Student: The target is a DUF4440 domain-containing protein from Ignavibacteria: MSPNEIIIKKERTILDRWITGDTFGFIEAAADEITYFDPGLEKRCTGKKEFQNWFSSFNGTFSFPDYELIDPQVQMHGDVGVLTFNFVGFMQDGSKEYWNSTEVYKLMEGEWKLIHSHWSQTKPKR

The starting nanobody is: DVQLQESGGGLVQAGGSLRLSCAASGSISDFRVMGWWRQAPGKEREFVARIDKDGTTTLADSVKGRFTISIDSAENTLALQMNRLKPEDTAVYYCFAVVDDLYWGQGTQVTVSS

Predicted structure:
């Protein structure tokens, strides 16, 4: 399995848990040095403690039936992989939510760890 | 449009088993995912189990080890095997499927008596 395939599979595993209300997949993947941006955060989240506090705060508070990971691509640079994709969430009420994401992974002690994550919400096309 | 029809609900004693089925109007081999959610009286609908077209399954922590989700391609049905049922499993169980959009079944009542 290529590093690209490993990274994409890891992201899908994290997202499969997230949509059930389990945000701990992200926390477990995070490196100590992680940085994070989210529209719900006014400032950059820095370090695993802040990251854990953010994701723990809404663990178990919502879930949705499915998502689609569109055109995931990994740009490999040594032991760093930059994963980008478009995301569609299928909400319980039948509506869809659209996001873009940049997930930066680094190979650390034989494991791919998340060192930066950025999620931005987009609007549905007409 | 996809139509989903649940069956197999009913009344069962705690510790017992039930098998729910969900029949689909389209070929389930083409679906992105199917699964089950449930809703207890006065509560929000909650995730129970899902299975994608690759056969990867995910179950809620509250049902792991007791429930099994599967697809029967020959009968074009989704199943939920529920073992060691508890009173807190009492709910209406809804089948869902995602193709291009999300579709829900009408629900089937499961009641677990102590």
């Amino acid at each position: 399995m290529s590093p690209n395939e490993i990274i994409i599979k890891k992201e899908r595993t994290i997202l499969d848990r997230w949509i059930t209300g389990d945000t701990f997949g992200f926390i477990e993947a995070a490196a100590d040095e992680i940085t994070y941006f989210d529209p719900g955060l006014e400032k950059r989240c820095t370090g695993k403690k802040e990251f854990q506090n953010w994701f723990s705060s809404f663990n178990g508070t919502f879930s949705f039936p499915d998502y689609e990971l569109i055109d995931p691509q990994v740009q490999m640079h040594g032991d760093v992989g930059v994963l980008t994709f478009n995301f569609v969430g299928f909400m319980q009420d039948g509506s869809k939510e659209y996001w873009n994401s940049t997930e930066v992974y680094k190979l650390m002690e034989g494991e791919w760890k998340l060192i930066h994550s950025h999620w931005s919400q987009t609007k549905p096309k007409r | 449009d996809v139509q989903l029809q649940e069956s197999g609900g009913g009344l069962v004693q705690a510790g017992g088993s039930l098998r729910l089925s969900c029949a689909a109007s389209g070929s389930i081999s083409d679906f992105r995912v199917m699964g089950w959610w449930r809703q207890a009286p006065g509560k929000e609908r909650e995730f129970v189990a899902r299975i994608d077209k690759d056969g990867t399954t995910t179950l809620a922590d509250s049902v792991k080890g007791r429930f099994t989700i599967s697809i029967d391609s020959a009968e074009n049905t989704l199943a939920l095997q529920m073992n060691r049922l508890k009173p807190e499993d009492t709910a209406v169980y809804y089948c869902f499927a995602v193709v291009d959009d999300l579709y829900w079944g009408q629900g089937t009542q499961v009641t677990v008596s102590s």

Tutor: All structures and binding effects here are predicted by a model, and none is an experimental finding.

Student: Numbering sequentially along each chain, what does threonine in place of the binder's Val98 do?

Tutor: It comes out ahead in the prediction. This CDR3 valine rests against the target's Asp66 and Phe90. Threonine, similar in shape, keeps both contacts and adds a hydrogen bond to Asp66, which probably explains the gain. This becomes the working design.

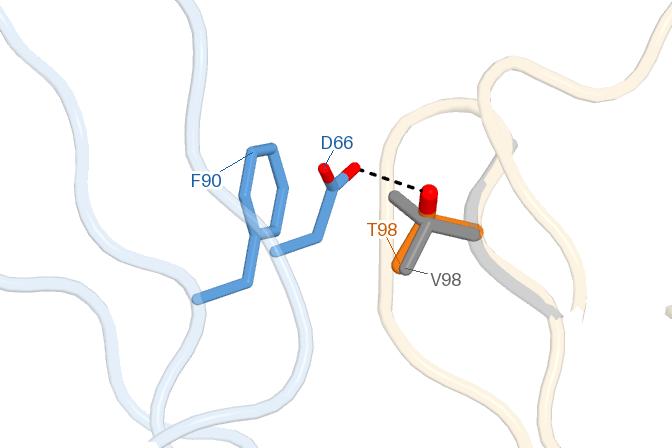
Threonine (orange) in place of Val98 (gray), with the target's Asp66 and Phe90 in blue. Only one of the repeated predictions is pictured each time, with dashes for its possible hydrogen bonds; the description keeps to bonds found in a majority of the models.

Student: What about tryptophan, alanine, serine and proline in place of Thr56, Thr58, Asp100 and Asp101, respectively?

Tutor: That design falls far behind in the prediction, with no reliable pose. The CDR2 threonines only graze the target, but in CDR3, Asp100's backbone hydrogen-bonds to target Lys96 and Asp101 forms a salt bridge with it. Proline cannot keep that bridge, though no single mutation can be blamed.

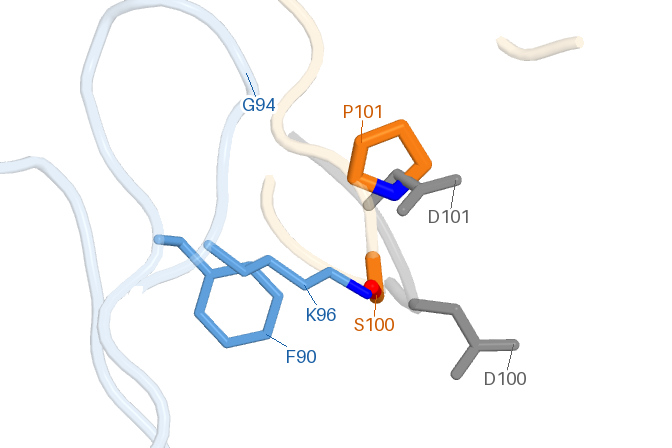
Serine and proline in place of Asp100 and Asp101, overlaid on the earlier pose near target Lys96.

Student: And isoleucine, glycine, tyrosine and valine in place of Val33, Arg50, Phe96 and Thr98?

Tutor: Binding is far less likely, by the model, which cannot place this binder confidently. Glycine removes Arg50's salt bridges to target Asp16 and Asp66, and valine gives up the new hydrogen bond. The other mutations alter residues lying against target Asp66 and Pro65. Any of these could contribute.

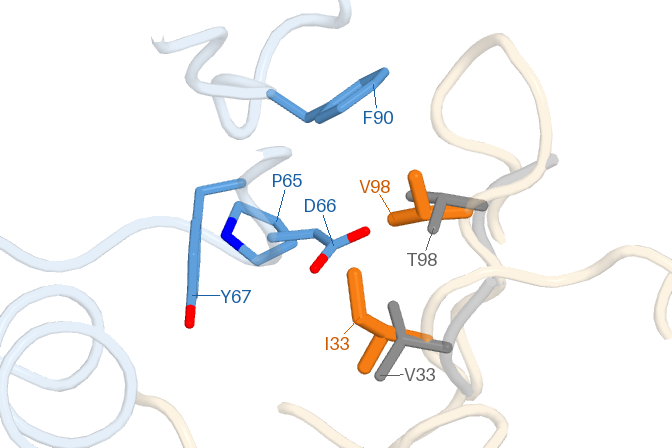
Isoleucine and valine in place of Val33 and Thr98, overlaid on the earlier pose near target Asp66 and Phe90.

Student: How does glutamine in place of Arg32 fare?

Tutor: It comes out behind in the prediction. This CDR1 arginine pairs with target Asp66, hydrogen-bonds to Tyr67's backbone and leans on Glu68. Glutamine keeps the backbone bond, but loses Glu68 and offers Asp66 only a neutral hydrogen bond. Charge and reach seem useful beside these acidic residues.

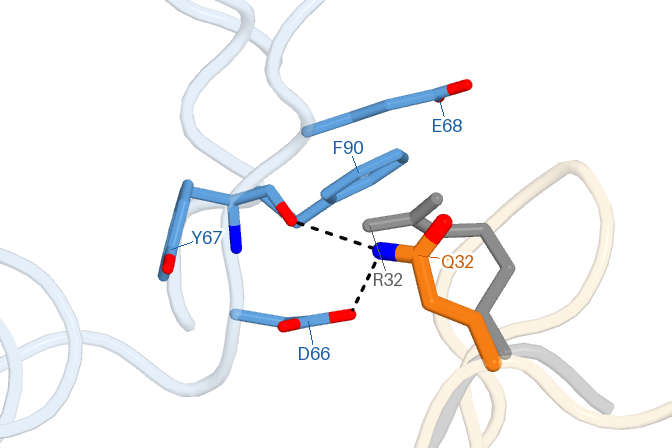
Glutamine in place of Arg32, with target Asp66, Tyr67 and Glu68.

Student: And asparagine in place of Arg32?

Tutor: The prediction puts it far behind the working design, without a dependable pose. Asparagine is neutral and shorter than glutamine, so it may miss even the hydrogen bonds.

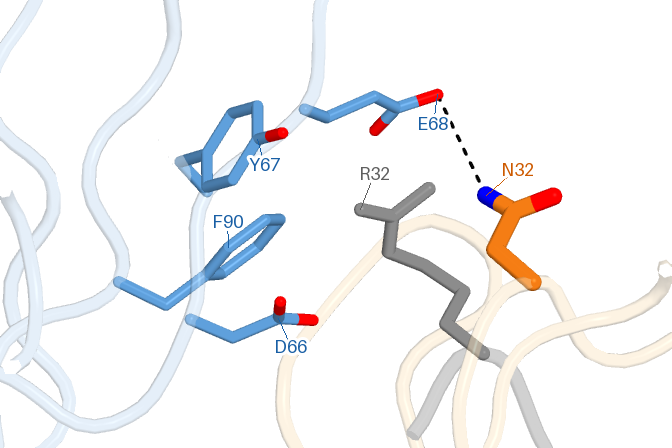
Asparagine in place of Arg32, with target Asp66, Tyr67 and Glu68.

Student: What happens with isoleucine in place of Arg50?

Tutor: It is far less likely to bind, by the model, and its placement is uncertain. From CDR2, Arg50 bridges target Asp16 and Asp66, touches Ile19 and hydrogen-bonds to Pro65's backbone. A hydrocarbon side chain presumably leaves those polar groups without their partner.

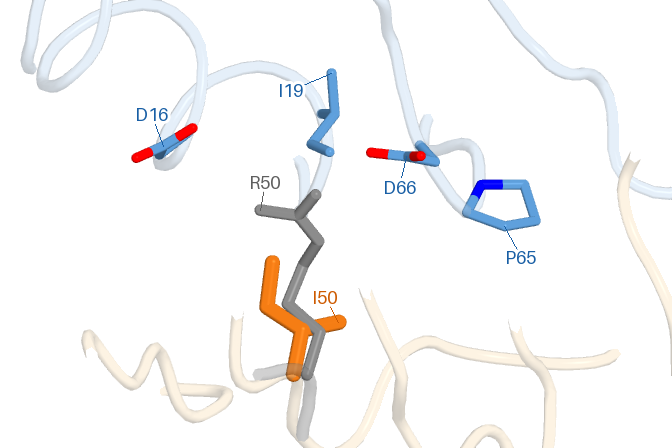
Isoleucine in place of Arg50, with target Asp16, Ile19 and Asp66.

Student: What about tyrosine in place of Leu102?

Tutor: That lands far behind in the prediction. This CDR3 leucine fits against target Pro65 and Gln92. Tyrosine may be too bulky, though there is no trustworthy pose to show it.

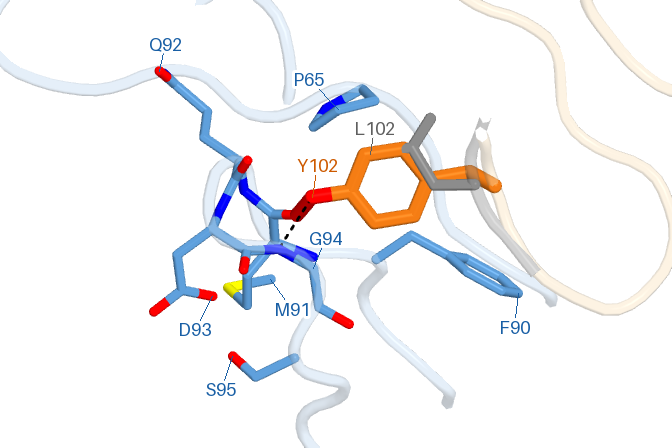
Tyrosine in place of Leu102, with target Pro65 and Gln92.

Student: Suppose tryptophans go in place of Arg32, Asp101 and Leu102, with methionine in place of Phe96?

Tutor: By the model, binding is much less likely, and no clear pose emerges. The salt bridges from Arg32 to target Asp66 and from Asp101 to target Lys96 become impossible, while the packing around target Pro65 is altered. These effects cannot be separated.

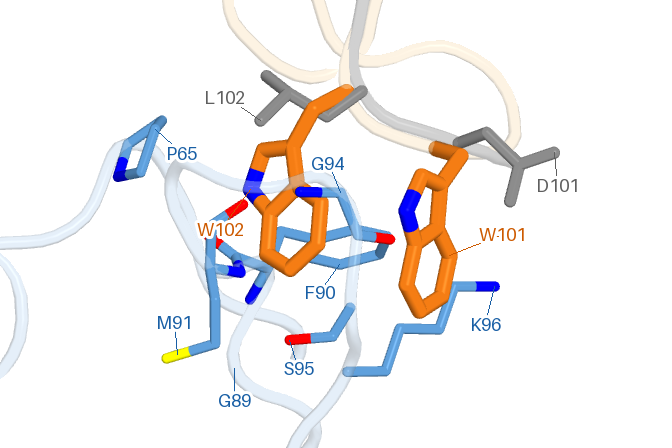
Tryptophans in place of Asp101 and Leu102, overlaid on the earlier pose near target Pro65 and Lys96.

Student: How about leucine in place of Arg50?

Tutor: It comes out far behind in the prediction, with no settled pose. Like isoleucine, leucine cannot pair with the target's aspartates, and different branching apparently makes up for nothing.

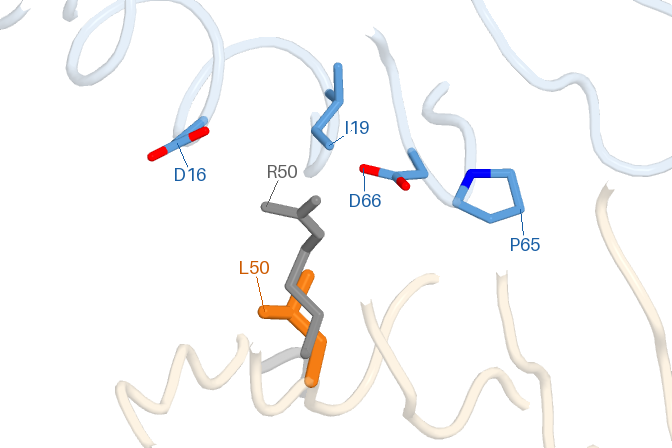
Leucine in place of Arg50, with target Asp16, Ile19 and Asp66.

Student: And tyrosine in place of Arg50?

Tutor: This too is far less likely to bind, by the model, and cannot be placed reliably. Its hydroxyl can donate a hydrogen bond, but that is probably a poor substitute for a positive charge between target Asp16 and Asp66.

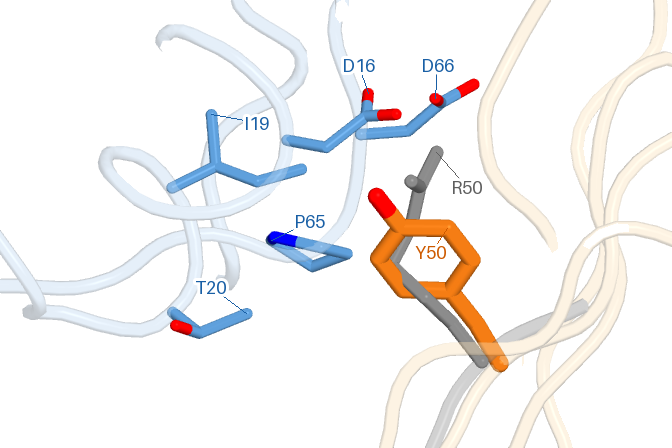
Tyrosine in place of Arg50, with target Asp16, Ile19 and Asp66.

Student: What does alanine in place of Val33 do?

Tutor: It comes out far ahead in the prediction and joins the working design. Valine in CDR1 presses on target Asp66, which alanine hardly reaches. The binder's Arg32 also loses its bonds to target Asp66 and Tyr67, so the contacts do not explain the gain. Less crowding around Asp66 is one guess.

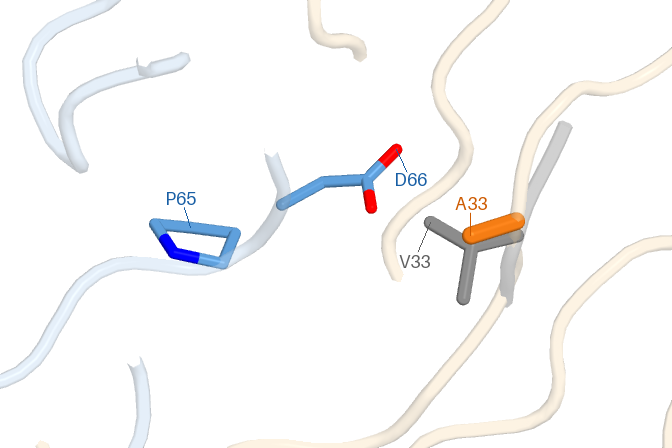
Alanine in place of Val33, with target Pro65 and Asp66.

Student: And glutamate in place of Asp101?

Tutor: The prediction is about level. Either acid forms the salt bridge with target Lys96, whose flexible side chain presumably accommodates both lengths. The working design keeps aspartate.

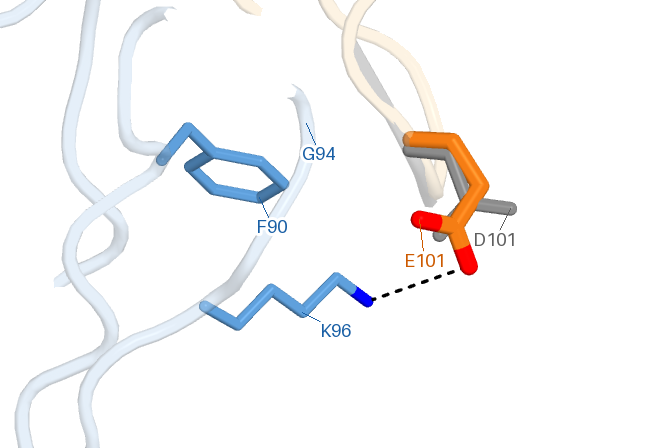
Glutamate in place of Asp101, with target Lys96.

Student: What about asparagine in place of Asp52?

Tutor: It is about as likely to bind, by the model, so Asp52 stays. This CDR2 aspartate sits near the like charge of target Asp16, while neutral asparagine just brushes it. Any repulsion seems to cost little.

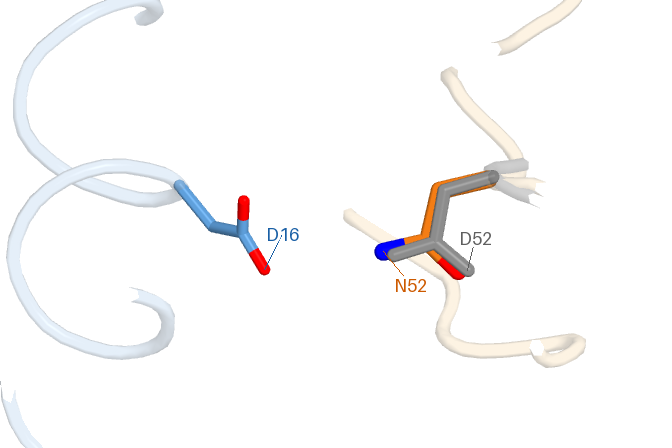
Asparagine in place of Asp52, with target Asp16.

Student: How does phenylalanine in place of Leu102 fare?

Tutor: It drops far behind in the prediction, leaving the pose uncertain. Tyrosine does the same, which suggests that the rigid ring itself fits poorly where leucine meets target Pro65 and Gln92.

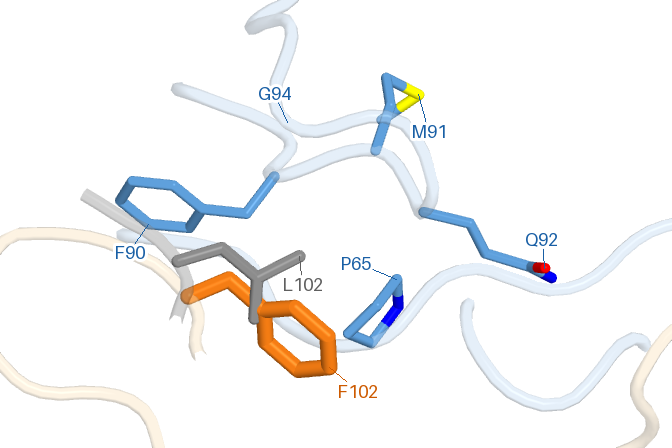
Phenylalanine in place of Leu102, with target Pro65 and Gln92.

Student: With Ala33 now in the binder, what does tyrosine in place of Arg50 do?

Tutor: It comes out behind in the prediction, though this time with a pose. Tyrosine touches target Ile19 and hydrogen-bonds to Asp66, but arginine's salt bridges are gone. The binder's Arg32 regains its bonds and its Thr58 meets target Thr20, apparently without making up the loss.

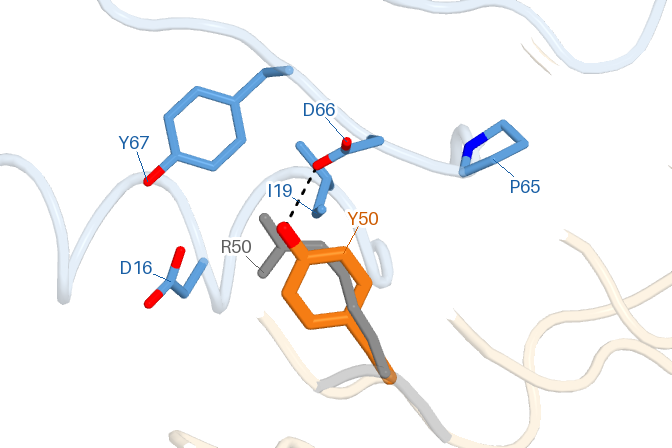
Tyrosine in place of Arg50, with target Asp16, Ile19, Asp66 and Tyr67.

Student: What about valine, isoleucine, asparagine and glutamate in place of Thr56, Thr57, Thr58 and Asp100?

Tutor: This combination is more likely to bind, by the model, and becomes the working design. Asn58 settles against target Asp16, which threonine only skims, and the binder's Arg32 picks up target Phe90. Val56 remains marginal, Ile57 makes no consistent contact, and Glu100 keeps the backbone bond to target Lys96. The added packing may help, but the credit belongs to the set.

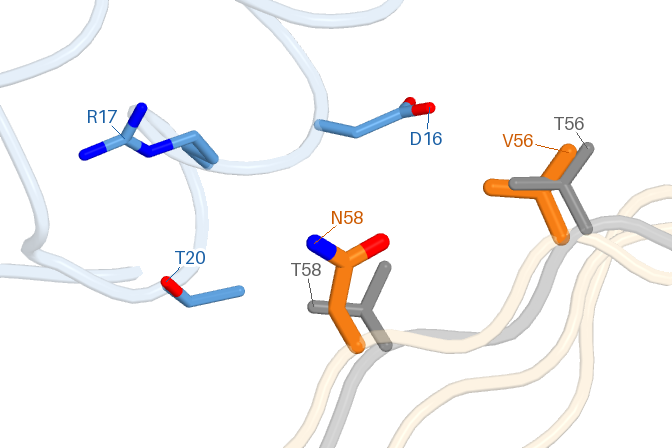
Valine and asparagine in place of Thr56 and Thr58, with target Asp16, Arg17 and Thr20.

Student: And tryptophan, histidine, leucine and aspartate in place of Ala33, Asn58, Phe96 and Thr98?

Tutor: That design is far behind in the prediction, with no convincing pose. It would put both bulk and negative charge beside target Asp66, and it changes the residues touching target Asp16 and Pro65. Which matters most is unknown.

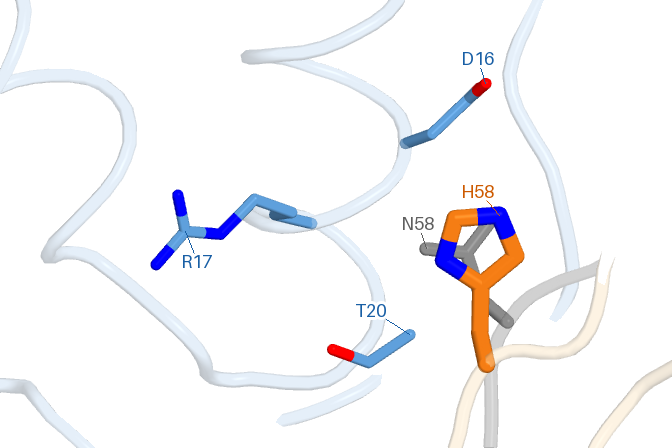
Histidine in place of Asn58, with target Asp16, Arg17 and Thr20.

Student: Which design is best overall?

Tutor: The working design, carrying Ala33, Val56, Ile57, Asn58, Thr98 and Glu100, comes out far ahead of the start in the prediction. Its interface is confidently modelled, with Arg32 again bonded to target Asp66 and Tyr67. Its sequence is: DVQLQESGGGLVQAGGSLRLSCAASGSISDFRAMGWWRQAPGKEREFVARIDKDGVINLADSVKGRFTISIDSAENTLALQMNRLKPEDTAVYYCFATVEDLYWGQGTQVTVSS

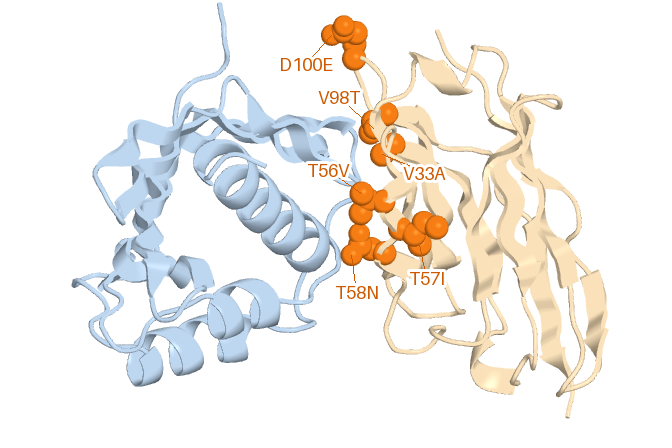
The final complex, with the target pale blue, the binder pale orange and the mutated side chains as orange spheres.

Student: So what does this target want from a binder?

Tutor: The predictions favor positive and polar partners for the target's acidic patch. The binder's Arg50 spans Asp16 and Asp66, while its Arg32 and Thr98 also engage Asp66, with a small alanine at position 33. Either acid at binder position 101 suits target Lys96. Around target Pro65 and Gln92, the modelled packing comes from Leu102, Phe96 and the framework's Trp37 and Trp104, though only Leu102 is varied alone. The predictions argue against neutral replacements for either arginine, aromatic rings at position 102 and extra bulk at position 33.